The binder covers a largely helical patch on a phage-related protein from Clostridium. Two stretches of the target, one near its N-terminus and one much later in the chain, together present a surface of aliphatic side chains interspersed with polar ones. The binder is a nanobody (VHH). Every structure and outcome described here comes from computation, and no affinity has been measured.

Target sequence: MNKLSTVLQPTGVEVSRLNYAGTADPYIVWFIYNENGEAFAENVEIETGYYIQVDIYTKGDFTSLYKQVLELMTAAGYYRTFTTETYEADTKLNHKIIRFKYVESSQN

Starting nanobody: QLQLVESGGGLVQAGGSMRLSCAASRNIRNYEVGWHRQAPGKQRELVAKIILSITAYADSVKGRFTISRDNTKNTVYLQMNSLKVEDTAVYYCAALDLRTSETYWGQGTQVTVSS

The two are predicted to dock like this:
Amino acid sequence: MNKLSTVLQPTGVEVSRLNYAGTADPYIVWFIYNENGEAFAENVEIETGYYIQVDIYTKGDFTSLYKQVLELMTAAGYYRTFTTETYEADTKLNHKIIRFKYVESSQN
Amino acid sequence: QLQLVESGGGLVQAGGSMRLSCAASRNIRNYEVGWHRQAPGKQRELVAKIILSITAYADSVKGRFTISRDNTKNTVYLQMNSLKVEDTAVYYCAALDLRTSETYWGQGTQVTVSS
Repeated sequence: MNKLSTVLQPTGVEVSRLNYAGTADPYIVWFIYNENGEAFAENVEIETGYYIQVDIYTKGDFTSLYKQVLELMTAAGYYRTFTTETYEADTKLNHKIIRFKYVESSQN
Repeated sequence: QLQLVESGGGLVQAGGSMRLSCAASRNIRNYEVGWHRQAPGKQRELVAKIILSITAYADSVKGRFTISRDNTKNTVYLQMNSLKVEDTAVYYCAALDLRTSETYWGQGTQVTVSS
């Protein structure tokens, strides 16, 4: 599985795993929210699925950054499975939520 | 393995223009392709890069250099205008595979800007 900081670096925005404690606007946080066996042969897992959430936070419009994230993640082999958006009243940030799946061969 | 071949370098007078080409041995749509340069005695520095719809430039070349791509030819171009003596360097093409994080480099092409 590729580091998402490398995949998303071309956006030019701050990218952090799990949390972000800085002041950048916009910024991206990502994490794995699920990891499962996707394929089995003779009761041994042969493919692993990684389920990844990418969060875009900004006081402004995220449309252009969202399109860049989708392009980069797709080019890196991730598949978008879900997206939605909300407003975070506590931090006063617009929040774009994007979920991806990545399947990788399990080498045991 | 991906092979990259740079071409288009040479001697040019200050204020002139030159276009570099980076030809790839296969499709590079999913690669971040960058031009880097290294002057004698200096560290290699990024000049410009392109991936999908995204481009970025070093401050020293903004407004003078343009990176572009022709996917039908598996080729990335660097158009260099208003050349300065300070642009003299060996220019290298590099490609980063977004799927594997592997980086591939070309052999370089010399650009010499004379006053």

Numbering is sequential along each chain and follows no antibody scheme. In the starting model, the binder's CDR2 sets I51 and I54 against target P10 and L72, with I54 also reaching target Q68, while binder L52 lies against target E71 and L72. Binder K49 and S53 form hydrogen bonds to target Q9 and E71, respectively, and N30 in CDR1 touches target A75. In CDR3, L98 and R99 each rest on target A76 and make a backbone hydrogen bond with target N2.

Each variant is made from the best design so far, the incumbent, and is compared with it. All replacements are in the binder.

The first variant carries L98R in CDR3, which would seem to leave predicted affinity for the target far lower. The leucine meets target A76 and N2, whereas with arginine the nanobody has no reliable placement. Alanine offers only a methyl group, probably a poor neighbour for a charged group that needs water or hydrogen-bonding partners.

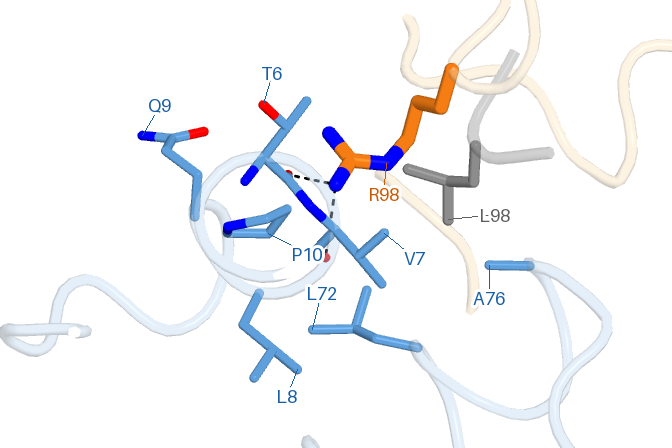
L98R near target V7, L72 and A76, with the old side chain in gray, the new one in orange and target residues in blue. Throughout, dashed lines are the polar contacts of just the one model drawn; the text follows the consensus of the predictions, so the two can differ.

The computed binding call for L96I, also in CDR3, is a loss. L96 only grazes target T6, yet its isomer leaves the arrangement of the complex uncertain. So marginal a contact does not explain the result, although moving the branch closer to the backbone might alter the loop.

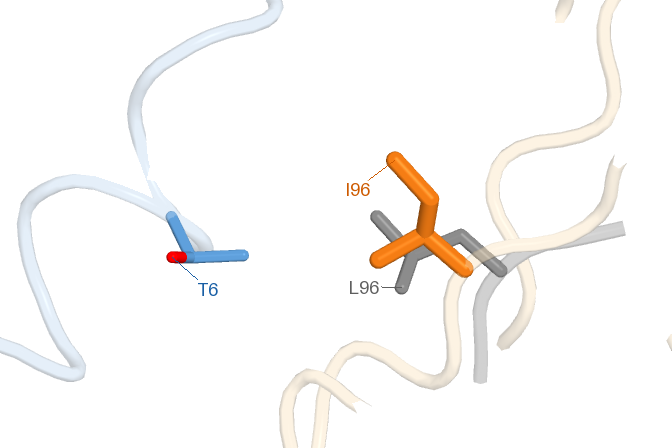
L96I beside target T6.

Under the L98E variant, interaction with the target is predicted to be strongly disfavoured. Leucine's contact with target A76 gives way to a complex that cannot be modelled with confidence. Since both signs of charge fare badly, the likely difficulty is the cost of placing any charge against this nonpolar spot.

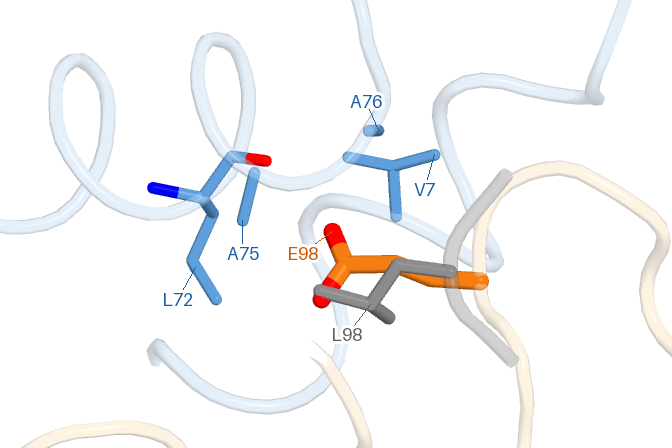
L98E laid onto the earlier design's pose, with target V7, L72, A75 and A76.

It would seem that L52R and A56S, made together in CDR2, leave modelled affinity higher. R52 keeps the leucine's contact with target E71 and exchanges target L72 for A75, which binder L98 now touches as well. Arginine's long stem can pack while its charge may complement the glutamate, though no salt bridge appears. Position 56 has no consistent target contact before or after, but the credit cannot be divided between the two replacements. Both pass into the new incumbent.

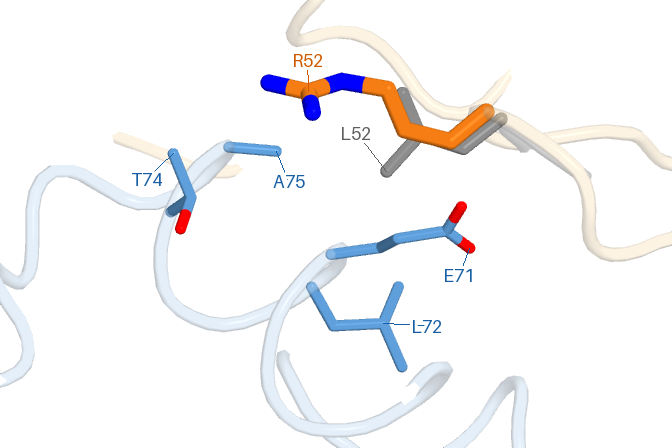
L52R with target E71, L72, T74 and A75.

For T55I in CDR2, the predicted binding call is a gain. Neither threonine nor isoleucine holds a lasting contact with the target, so the contacts offer no explanation. Both are branched at the β-carbon, and the more hydrophobic one may help to settle the neighbouring binder residues. The replacement is carried forward.

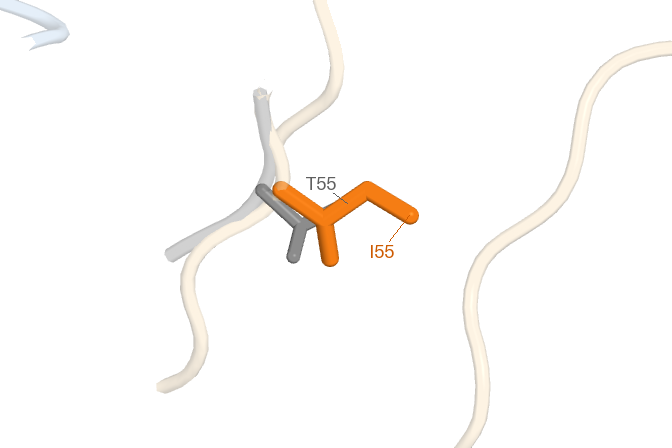
T55I, with no target residue near enough to be drawn.

With I51L in CDR2, interaction is expected to be heavily disfavoured. I51 fits against target P10 and L72, and the leucine variant finds no dependable binding position. The two side chains have the same size and similar hydrophobicity, which suggests that shape matters here.

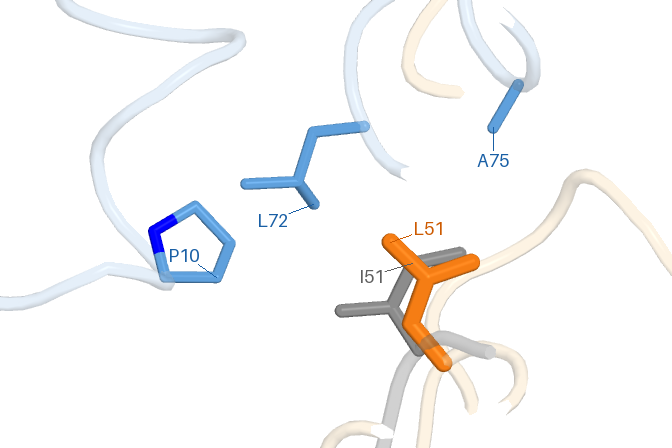
L51 in place of I51 (I51L), facing target P10, L72 and A75.

Combining I51L with L98V in CDR3 appears to leave computed affinity much lower. In the incumbent, I51 covers target P10 and L72 while L98 covers target A75 and A76; the double variant has no well-defined placement. Because I51L is already damaging alone, this result says little about the valine.

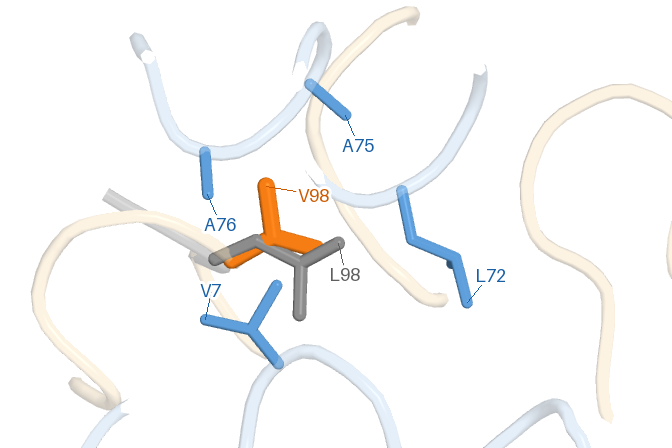
L98V from the double variant, laid onto the earlier design's pose near target V7, L72, A75 and A76.

The modelled binding call for I51V together with L98I is a large loss. The same two sets of nonpolar contacts are at stake, and again no trustworthy complex emerges. Valine keeps the branching of I51 but lacks one carbon, while isoleucine moves the bulk of position 98 toward the backbone. Either change, or both, could be responsible.

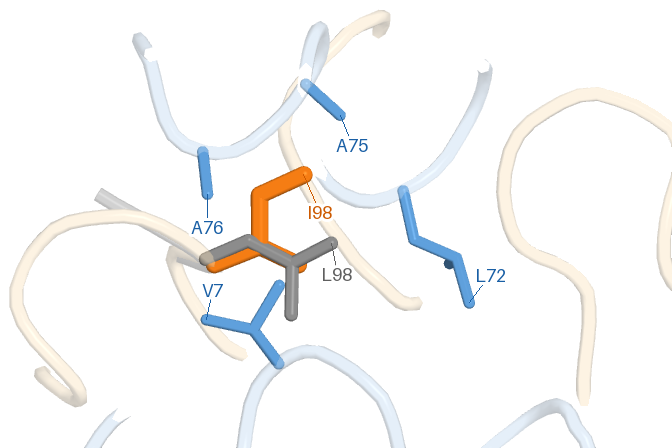
L98I laid onto the earlier design's pose, with target V7, L72, A75 and A76.

Under S53D in CDR2, association is predicted to be sharply disfavoured. The serine forms a hydrogen bond to target E71, and with aspartate the binding geometry is unresolved. A carboxylate cannot ordinarily donate that bond, and it would probably repel the glutamate too.

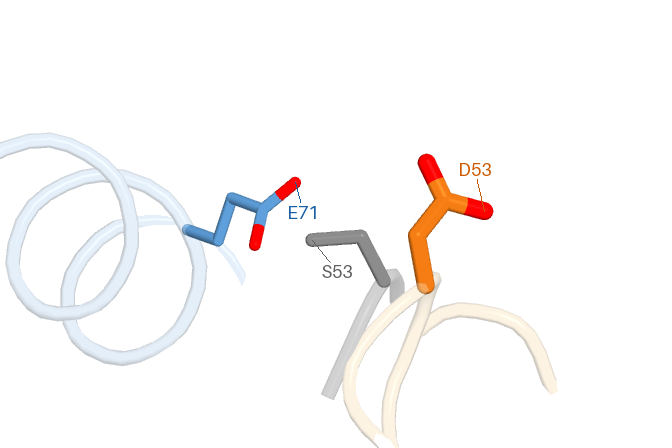
S53D laid onto the earlier design's pose beside target E71.

L98V on its own would seem to leave predicted affinity far lower. Valine still touches target A75 and A76, as leucine does, so the identity of the partners does not account for the drop. A shorter side chain may reach the same alanines while covering them less well.

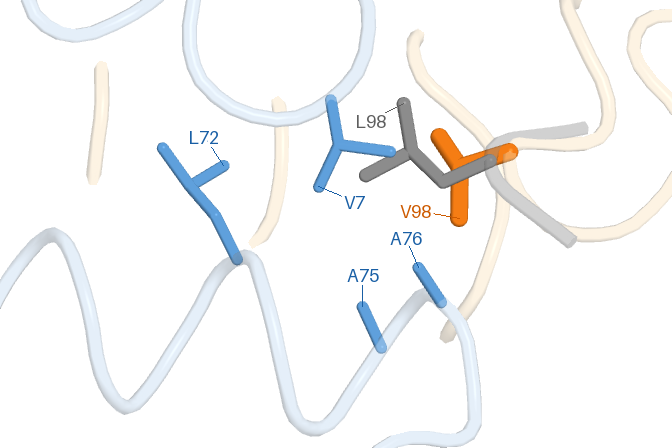
L98V among target V7, L72, A75 and A76.

For S53G, the computed call on binding is a heavy loss. Glycine removes the hydroxyl that bonds to target E71, and the nanobody no longer takes up a convincing position. No charge is introduced this time, which points to the value of the hydrogen bond itself, although added loop flexibility could contribute.

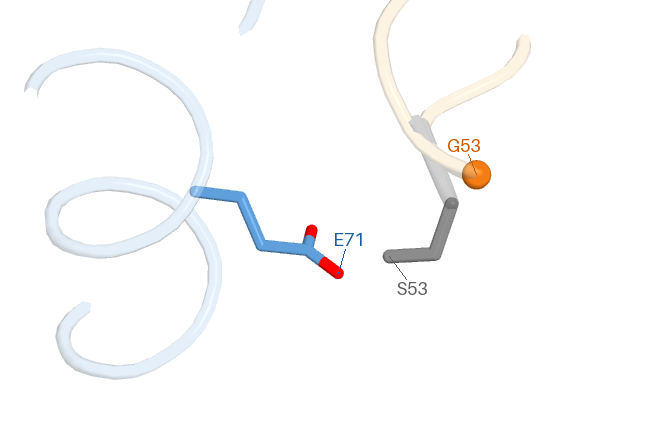
S53G laid onto the earlier design's pose, with target E71.

Under the L98M variant, interaction with the target is predicted to be favoured. Methionine retains the contacts with target A75 and A76 and adds target V7, so that it spans both helical stretches. Elsewhere, binder S53 gains a backbone hydrogen bond with target E71. An unbranched, flexible, uncharged chain plausibly reaches surface that leucine and valine cannot. M98 joins the incumbent.

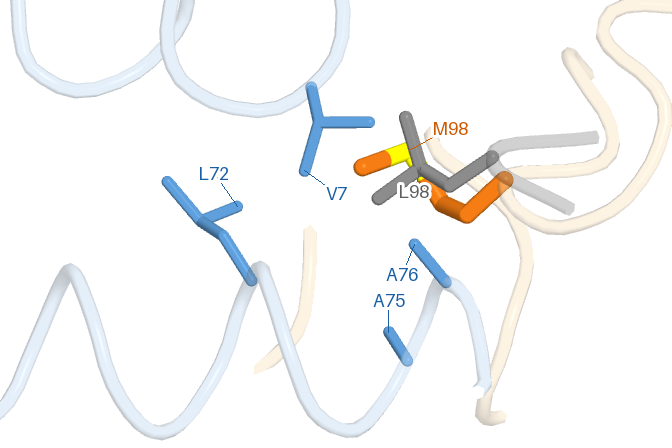
L98M with target V7, L72, A75 and A76.

It would seem that N30M in CDR1 leaves modelled affinity much lower. Methionine touches target A75 just as asparagine does, but binder R52 loses its own contact with that alanine. The longer side chain may crowd a small residue already shared by all three binder loops.

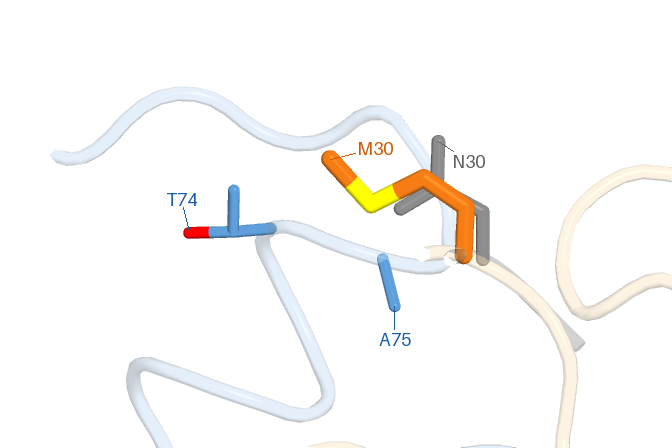
N30M beside target T74 and A75.

The predicted binding call for S53K is a large loss. Serine's side-chain and backbone hydrogen bonds with target E71 both disappear, and the lysine finds no stable partner on the target. Binder R52 does gain a salt bridge to E71, without rescuing the variant. Position 53 apparently needs a short, well-placed donor more than a complementary charge.

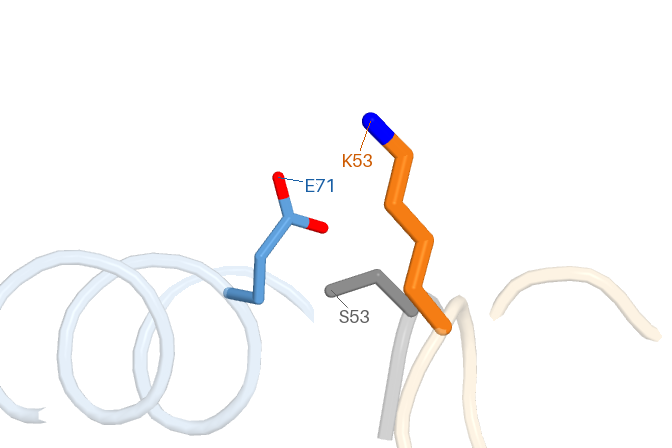
S53K and target E71.

With R99G in CDR3, interaction is expected to be strongly disfavoured. The arginine lies against target A76, and without its side chain the model settles on no clear binding mode. Lost packing and a looser loop are both plausible causes.

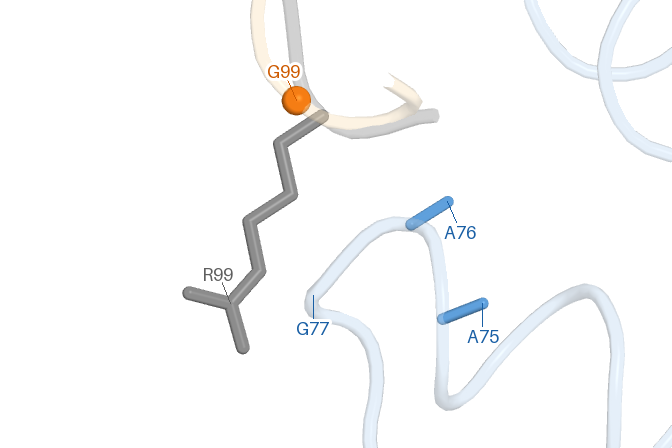
R99G laid onto the earlier design's pose, with target A75, A76 and G77.

R99L appears to leave computed affinity far lower. Leucine preserves the contact with target A76 and makes a backbone hydrogen bond with target K3, but binder S53 loses its backbone bond with target E71. That change in another loop hints at a shift in how the nanobody sits. Nonpolar contact with A76 seems to be only part of what arginine supplies.

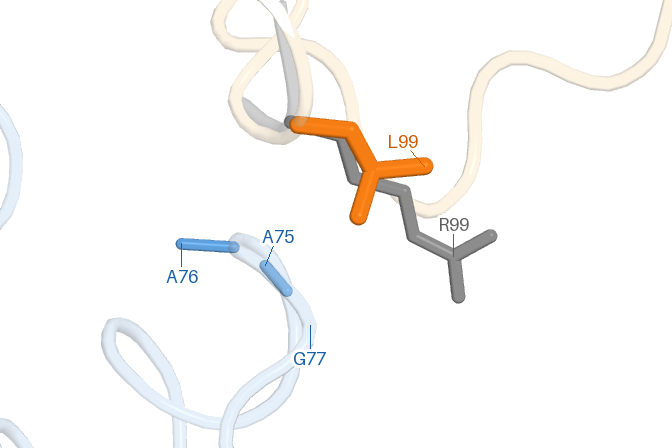
R99L near target A75, A76 and G77.

The modelled binding call for E32L in CDR1 is essentially no change. Glutamate brushes target Q9 and P10, and leucine brushes only P10. Neither seems engaged closely enough for the difference in chemistry to matter, and the incumbent keeps E32.

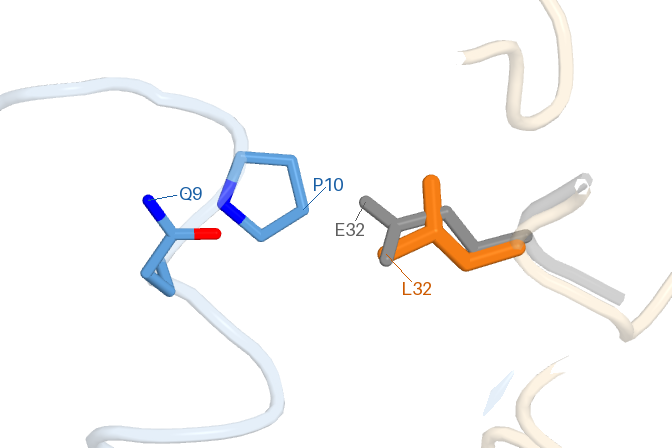
E32L beside target Q9 and P10.

Under S101L in CDR3, interaction with the target is predicted to be favoured. Serine makes no persistent contact, whereas leucine rests against target K3 and T6. The methylene groups of lysine and the methyl of threonine probably provide a nonpolar surface, despite the polar groups on both residues. The interface widens, and L101 is retained.

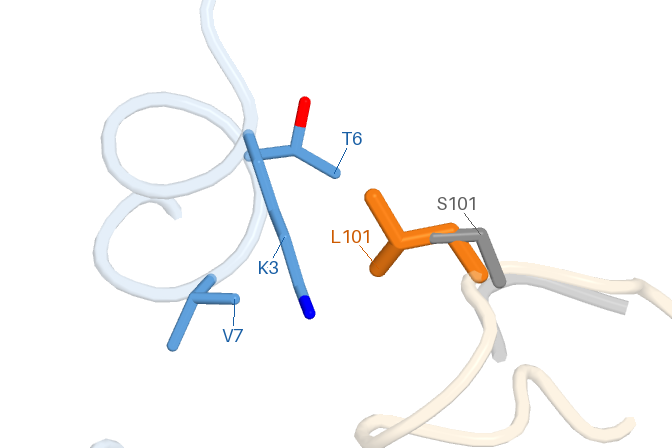
S101L with target K3, T6 and V7.

It would seem that I51A in CDR2 leaves predicted affinity far lower. Isoleucine's packing against target P10 and L72 gives way to an uncertain placement of the whole nanobody. A lone methyl group presumably cannot fill the space, in keeping with the sensitivity to shape suggested by I51L.

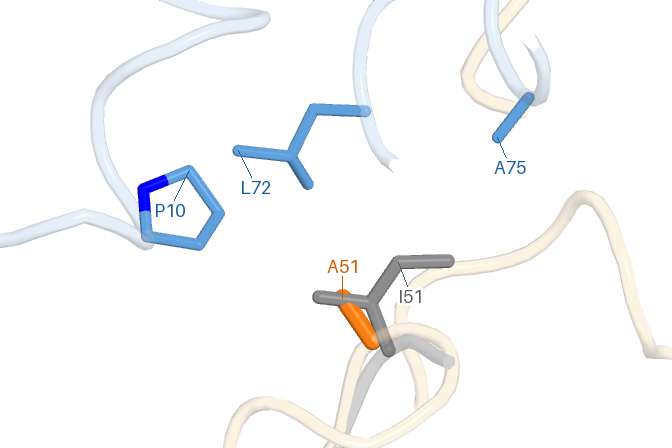
I51A laid onto the earlier design's pose, with target P10, L72 and A75.

The best design overall carries L52R, T55I, A56S, L98M and S101L. Its interface is modelled with confidence, and its predicted binding is far better than that of the starting nanobody.

Final nanobody: QLQLVESGGGLVQAGGSMRLSCAASRNIRNYEVGWHRQAPGKQRELVAKIIRSIISYADSVKGRFTISRDNTKNTVYLQMNSLKVEDTAVYYCAALDMRTLETYWGQGTQVTVSS

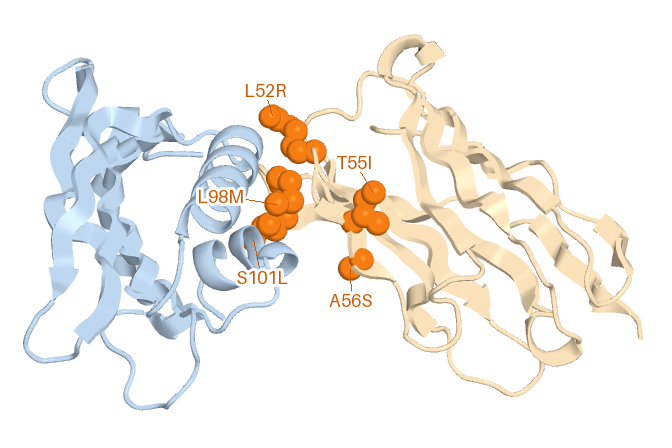
The whole final complex, with the target in pale blue, the binder in pale orange and the side chains that differ from the start as orange spheres.

Against this target, the predictions favour closely fitted nonpolar side chains supported by short polar links. In CDR2, I51 and I54 cover target P10 and L72, and position 51 prefers isoleucine to both leucine and alanine. Target E71 is best served by the small hydroxyl of binder S53. Binder I54 and the hydrogen bond from binder K49 to target Q9 appear in both the starting and final models, but neither is tested by replacement. R52 with S56 is favoured as a pair, and I55 is favoured without any evident contact.

In CDR3, the models favour a long, flexible, uncharged side chain at 98, where methionine reaches target V7, A75 and A76. They also favour arginine at 99 beside target A76 and leucine at 101 against target K3 and T6. In CDR1, asparagine is preferred to methionine at 30, while position 32 accepts glutamate or leucine. The binder replacements to avoid, by these predictions, are a charged or shorter side chain at 98, a reshaped or smaller one at 51, isoleucine at 96, glycine or leucine at 99, and glycine or a charged residue in place of serine at 53.